# Side-chain replacements in a minibinder for a Veillonella β-sandwich

The edge of a β-sheet offers backbone hydrogen bonds to a partner strand, but the side chains around it mix oily, polar and charged groups that a binder must also accommodate. Here the target is an LtfC/p132/Gp6 β-sandwich domain-containing protein from Veillonella, and the binder has 91 residues.

Target sequence: MKEYDFNLHIGQDYGLTYVIEGGGPYDGCTAIMKIRRKPDTVAILTVDGVIEGNRITFRINGNDTVNKVDAKDVHQYDAFIYNDEHSIKLGFGEVNIIQDIARH

Starting binder: NVFDPNEPGVGASLQFEYDENGKVKRVILVVLRARNGEIEIIIYLIPFIEGLDERLDEIERRFDEIDESDDEEEFDRQVDEFLRFLRSYQV

Structure prediction before any mutation:
């Protein structure tokens, strides 16, 4: 899978949808995305994915990013779908944290 | 490449999957499109066929023709047209 880095603006909602053309259905698998400051640190965000056939959607609630991420550190993420027998990495990369000003 | 999901954007990348003999088994094409905090990552599985190199060159050429103009509707139309072209390689 290719590395894709993205900006995360603290406080904003995001949706990440993976579509595997010709794949699936993946109903019955577990979908998970985690964001960590460093690979060996505790996950600061854990996002359960919703699977609908060959579509896997991860939604980040912006309210969960307020006071949980540090704009001074580059963060990392990856996302998987898996069951008892198989595991597929959907994506991975760096997350550039952009500090909010309103701080709601 | 770093994407800001708040900005309209499109990206594409190729990955080659090899068999146990080191020959290309298939090509994995990943297309990313972003706008308004929504990111869609579309993964196409392109089987190895005769003339694959020429088809990959055409894919790259069409991708490079997408104009990142200020007109978001025209940009989206060009991305949709590109994705429709890619579906012609699915079986």
């Amino acid at each position: 899978m290719k590395e894709y880095d993205f900006n995360l603006h603290i406080g904003q909602d995001y949706g990440l949808t993976y579509v595997i053309e010709g794949g699936g259905p993946y109903d019955g698998c577990t979908a998970i995305m985690k964001i960590r400051r460093k690979p060996d640190t505790v996950a600061i965000l854990t996002v359960d994915g919703v699977i609908e056939g060959n579509r896997i959607t991860f939604r980040i609630n912006g309210n969960d990013t307020v006071n949980k991420v540090d704009a001074k550190d580059v963060h990392q993420y990856d996302a998987f779908i898996y069951n008892d027998e198989h595991s597929i990495k959907l994506g991975f990369g760096e997350v550039n944290i952009i500090q909010d000003i309103a701080r709601h | 490449n770093v994407f800001d999901p708040n900005e309209p954007g499109v990206g594409a990348s190729l990955q080659f999957e090899y068999d146990e003999n080191g020959k290309v088994k298939r090509v994995i094409l990943v297309v990313l499109r972003a706008r308004n905090g929504e990111i869609e990552i579309i993964i196409y599985l392109i089987p190895f066929i005769e003339g694959l190199d020429e088809r990959l060159d055409e894919i790259e050429r069409r991708f490079d023709e997408i104009d990142e103009s200020d007109d978001e509707e025209e940009f989206d139309r060009q991305v949709d047209e590109f994705l429709r072209f890619l579906r012609s390689y699915q079986v």

The binder's third strand pairs with the target from Gly15 to Glu21, while its N-terminal loop lies along target residues Tyr4 to Tyr14. Each round makes one replacement in the parent sequence, the best design so far. All structures, and all judgments of whether binding rises, falls or holds, are computed rather than measured.

## Val2Thr

Binder Val2, in the N-terminal loop, rests against target Asp5 and Phe6. In the Val2Thr variant, the binder's predicted hold on the target is stronger, and this becomes the parent sequence. Threonine keeps the same partners, so the contacts do not explain the gain. A hydroxyl in place of a methyl may suit this partly polar spot.

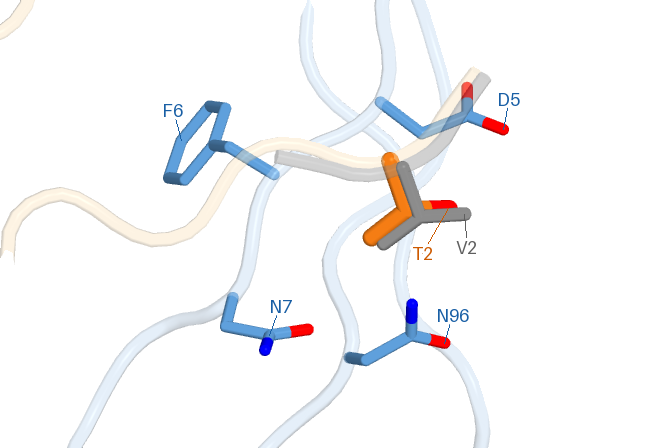
Val2Thr near target Asp5, Phe6, Asn7 and Asn96, with the old side chain gray, the new one orange and target residues blue. In every panel, a dashed line is a polar contact in that particular model; only those that persist from model to model count as bonds in the text.

## Ile43Asp

Binder Ile43, on the third strand, packs against target Met1 and Ile20, and its backbone pairs with Val19 and Glu21. The replacement worsens modelled binding greatly and is dropped. Aspartate keeps the backbone bonds and forms a salt bridge with target Lys2, but loses the hydrophobic packing. The ion pair probably cannot repay the cost of putting a carboxylate in an oily site.

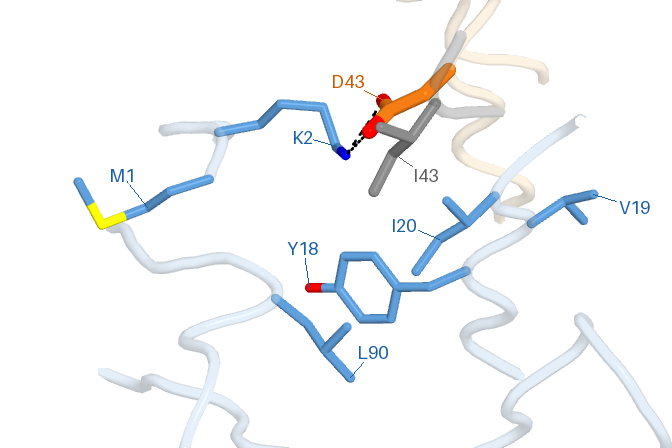
Ile43Asp beside target Met1, Lys2, Tyr18 and Ile20.

## Ile42Thr

Binder Ile42, on the same strand, lies against target Val19. Carrying Ile42Thr, the design is expected to bind more strongly than the parent sequence, which now takes on Thr42 alongside Thr2. Threonine still touches Val19. Binder Glu40 and Ile41 gain packing on target Val19 and Tyr4 respectively, and binder Leu45 adds a backbone bond to target Glu21. A smaller side chain that retains strand-favoring β-branching may let the strands pair further along.

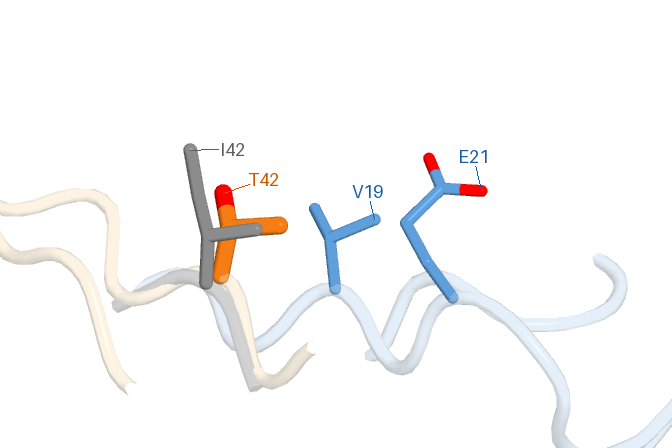
Ile42Thr beside target Val19 and Glu21.

## Asp4Thr

Binder Asp4, in the N-terminal loop, hydrogen bonds to target Asn7 and His9. The Asp4Thr variant binds worse, by prediction, so aspartate stays. Threonine touches Asn7 but makes neither bond, and binder Phe3, Asn6 and Gln15 also lose hydrogen bonds to the target. The carboxylate may help position the whole loop.

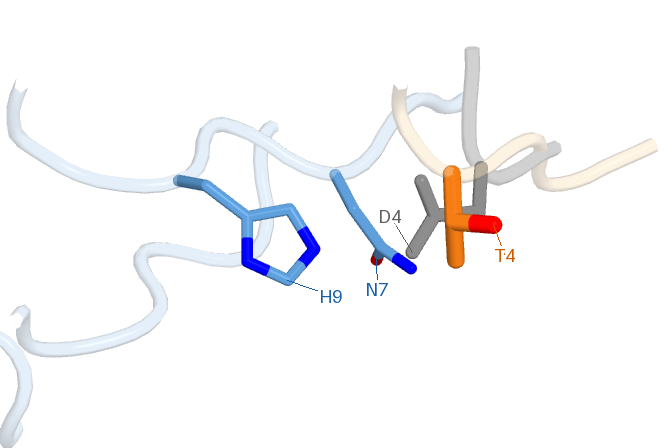
Asp4Thr beside target Asn7 and His9.

## Asn6Ala

Further along the loop, binder Asn6 hydrogen bonds to target Gln12. With Asn6Ala, the computed hold on the target is weaker, and the parent sequence stands. Alanine makes no lasting contact, and binder Ile39 and Ile41 come away from target Phe6 and Tyr4. Binder Ser13 gains a bond to that tyrosine, apparently too little to make up for the missing amide.

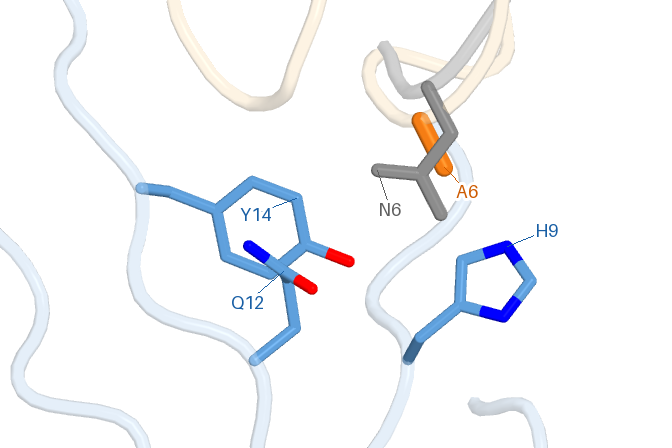
Asn6Ala near target His9, Gln12 and Tyr14.

## Leu45Phe

Binder Leu45, late in the third strand, packs on target Ile20 and Gly22 and pairs with the backbone of Glu21. Leu45Phe tends to worsen predicted binding and is set aside. The ring keeps the Ile20 contact and the backbone bond survives, but it trades Gly22 for target Met1, whose backbone loses its bond to binder Gln15. The extra bulk may disturb the target's N-terminus.

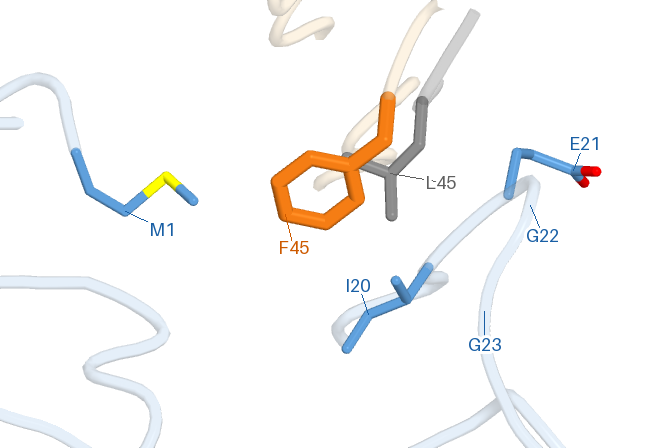
Leu45Phe among target Met1, Ile20, Glu21, Gly22 and Gly23.

## Glu40Tyr

Binder Glu40, in the middle of the paired strand, touches target Val19 and forms a salt bridge with Arg55. Carrying Glu40Tyr, the design is predicted to be a far weaker binder than the parent sequence, so glutamate remains. The binder adopts a different pose, with tyrosine against target Val19 and Glu21 and the salt bridge gone. The charge pair may help fix the binder's position, though the ring's size could also contribute.

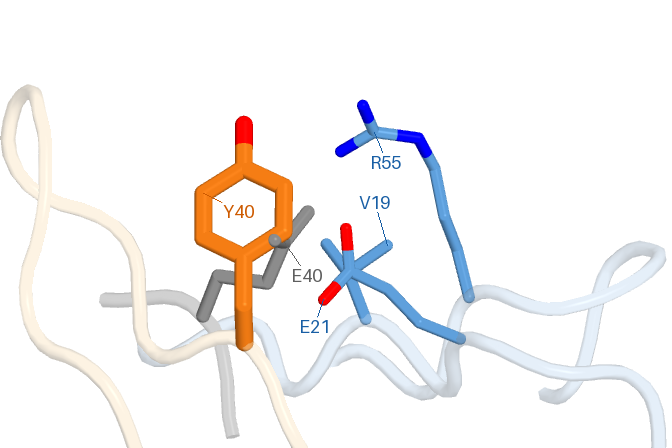
Glu40Tyr near target Val19, Glu21 and Arg55, with the old binder laid onto the new pose.

## Ile43Phe

In the current parent sequence, binder Ile43 packs on target Ile20. The Ile43Phe variant binds about equally in the model and is not adopted. Phenylalanine preserves the strand pairing and reaches target Met1, Lys2 and Tyr18 as well as Ile20. Taken with the aspartate result, this suggests that nonpolar character matters here more than added surface.

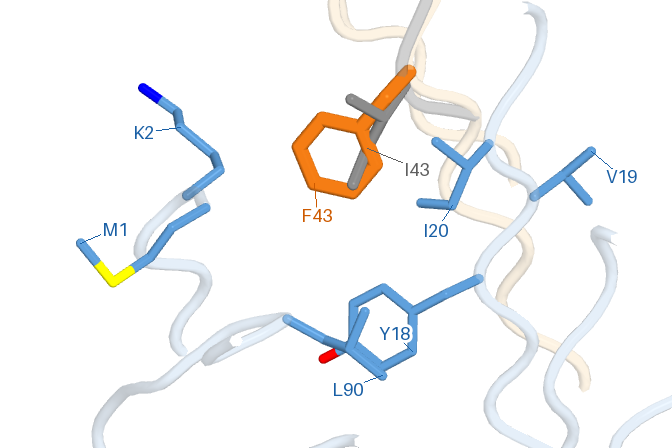
Ile43Phe beside target Met1, Lys2, Tyr18 and Ile20.

## Leu32Phe

Binder Leu32, on the second strand, packs against target Tyr4. In the Leu32Phe variant, the hold is expected to be weaker, and leucine is retained. The new ring only grazes Tyr4, and binder Ile41 loses contact with it too. Binder Gln15 shifts from target Met1 to Lys2, which binder Ser13 no longer touches. A rigid ring probably fits this space less well than leucine does.

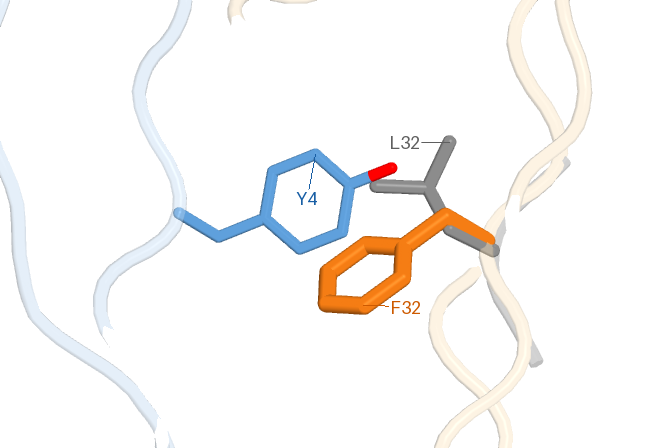
Leu32Phe beside target Tyr4.

## Thr2Asn

Binder Thr2 sits against target Asp5 and Phe6. Replacing it with asparagine tends to leave computed binding alone, so threonine stays. The amide hydrogen bonds to target Asn7 and Asn96 and still touches Phe6, but the Asp5 contact goes, as does the packing of binder Ile39 on Phe6. These gains and losses may cancel.

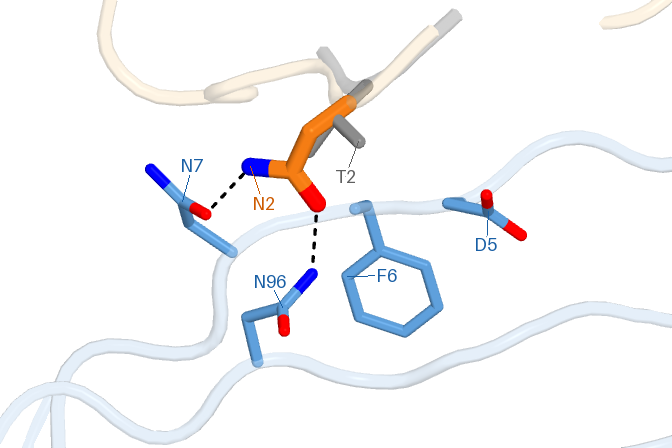
Thr2Asn among target Asp5, Phe6, Asn7 and Asn96.

## Thr2Ser

Serine at this position removes the methyl from binder Thr2, the neighbor of target Asp5 and Phe6. Carrying Thr2Ser, the binder is predicted to be much like the parent sequence, which is kept. Serine touches Asp5 and bonds to target Asn7 and Asn96, while both it and binder Ile39 lack contact with Phe6. Several small polar residues seem to serve about equally here.

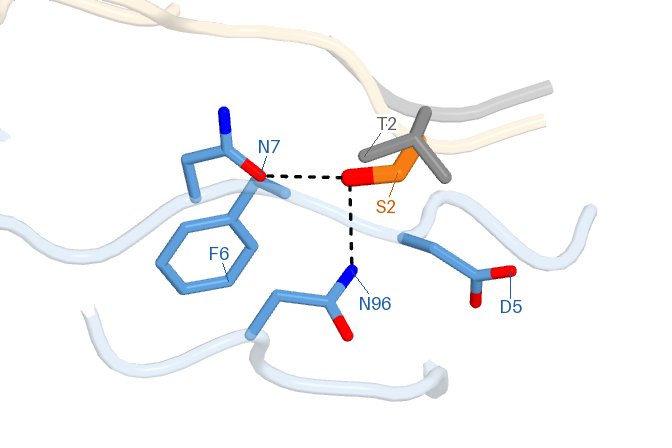
Thr2Ser among target Asp5, Phe6, Asn7 and Asn96.

## Asp4Asn

This round exchanges the carboxylate of binder Asp4, which bonds to target Asn7 and His9, for an amide. The variant binds worse in the calculation and is discarded. Asparagine scarcely reaches either partner, and binder Asn6 loses its bond to target Gln12. Since the shape is so similar, the charge or the pair of accepting oxygens is probably what counts.

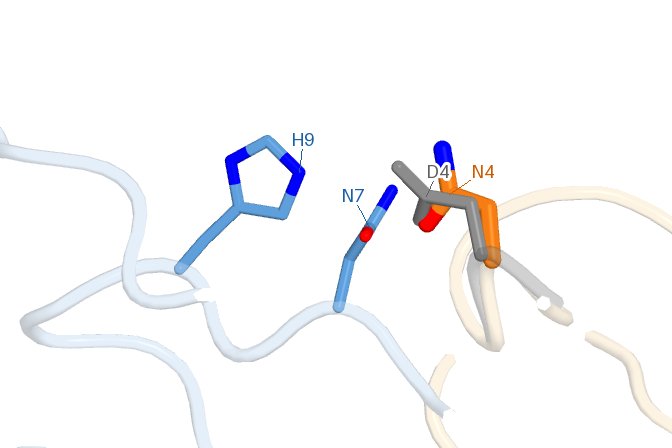
Asp4Asn beside target Asn7 and His9.

## Ile39Asp

Binder Ile39, early in the third strand, packs on target Phe6 and Leu16 and pairs with the backbone of Gly15 and Thr17. With Ile39Asp, the modelled hold is essentially unchanged, and isoleucine stays. Aspartate keeps the pairing and hydrogen bonds to target Tyr4 and Tyr14, while binder Thr2 loses its packing and Phe3 its backbone bond to target Asp5. The tyrosine hydroxyls may satisfy the carboxylate well enough to offset these losses.

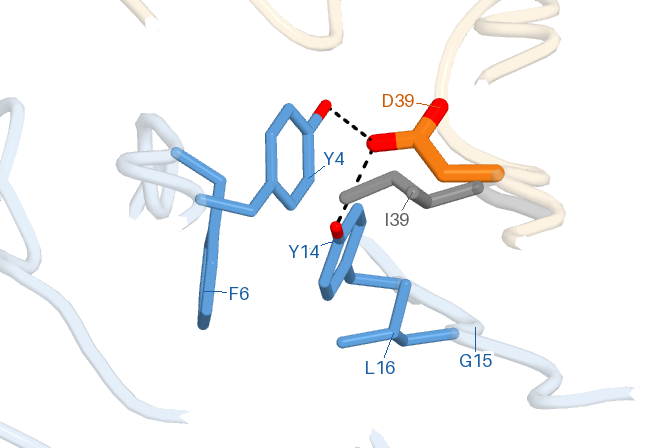
Ile39Asp among target Tyr4, Phe6, Tyr14, Gly15 and Leu16.

## Asp4Ser

Serine offers a short hydroxyl where binder Asp4 bonds to target Asn7 and His9. This replacement tends to lower predicted binding and is not carried forward. Serine touches Asn7 without making either bond, and binder Ile41 leaves target Tyr4. As with threonine and asparagine, a neutral polar group appears unable to stand in for the carboxylate.

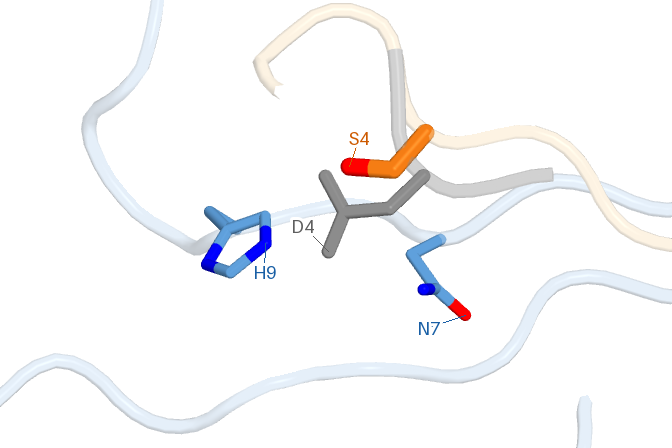
Asp4Ser beside target Asn7 and His9.

## Phe3Tyr

Binder Phe3 packs on target Tyr4, and its backbone bonds to target Asp5 and Asn7. Carrying Phe3Tyr, the design is expected to bind no differently from the parent sequence, which stands. Tyrosine keeps all these contacts, and binder Asp4 gains packing on target His9. The added hydroxyl finds no bonding partner on the target, so the shared ring and backbone likely do the work.

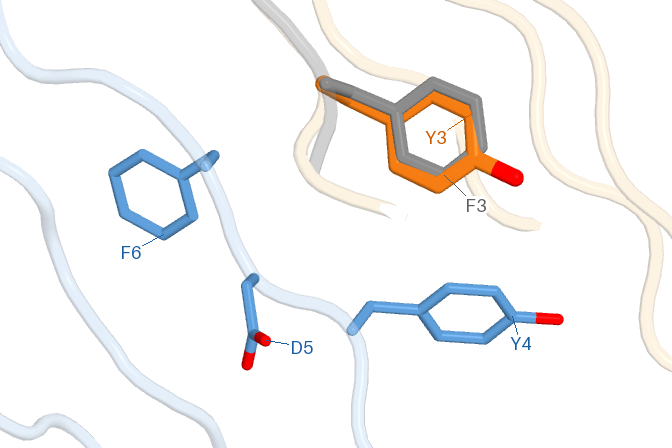
Phe3Tyr beside target Tyr4, Asp5 and Phe6.

## Tyr44Asn

Binder Tyr44, on the third strand, lies against target Glu21. The Tyr44Asn variant binds about equally, by prediction, and tyrosine is kept. Asparagine hardly touches Glu21, and binder Thr42 loses contact with target Val19. The ring's packing on the glutamate seems to contribute little.

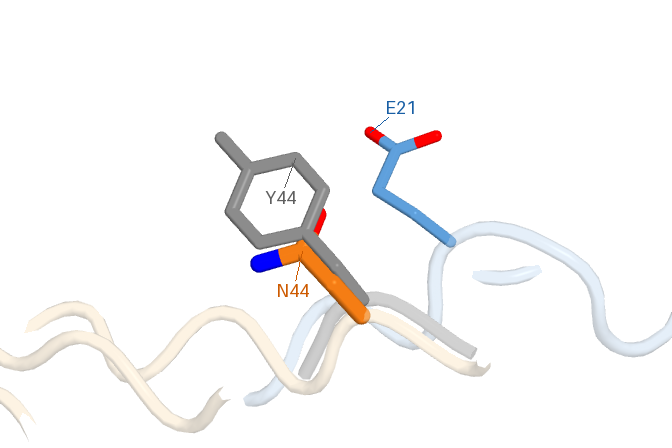
Tyr44Asn beside target Glu21.

## The resulting design

The best design carries Val2Thr and Ile42Thr. It is predicted to bind far better than the starting binder, and its interface is modelled with confidence.

Final binder: NTFDPNEPGVGASLQFEYDENGKVKRVILVVLRARNGEIEITIYLIPFIEGLDERLDEIERRFDEIDESDDEEEFDRQVDEFLRFLRSYQV

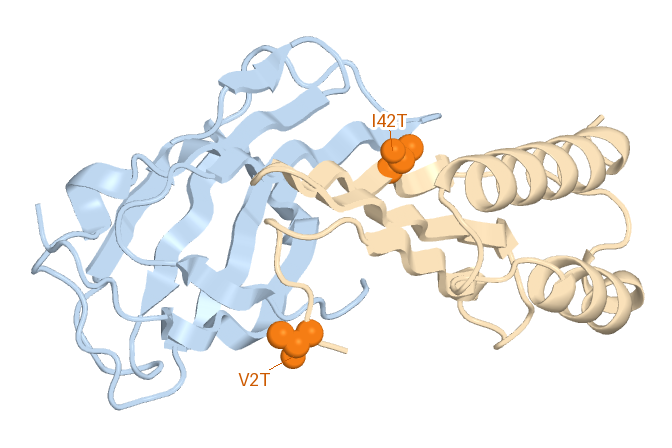
The final complex, with the target pale blue, the binder pale orange and the side chains that differ from the start as orange spheres.

## What this target wants from a binder

The predictions favor a strand paired with target Gly15 to Glu21, flanked by a loop held through polar contacts. On that strand they favor glutamate at binder position 40 facing target Arg55, threonine over isoleucine at 42, a nonpolar side chain at 43 and leucine at 45 against target Ile20. Leucine at binder position 32 suits target Tyr4.

In the loop, they favor a small polar residue at position 2, aspartate at 4 for target Asn7 and His9, and asparagine at 6 for target Gln12. Binder positions 3, 39 and 44 tolerate the alternatives tried.

The models argue against aspartate at 43, tyrosine at 40, phenylalanine at 32 or 45, and removing the hydrogen-bonding groups of binder Asp4 or Asn6. The surroundings appear to decide whether a charge is acceptable: aspartate is tolerated beside the target's tyrosine hydroxyls but is predicted to be very costly beside its Ile20.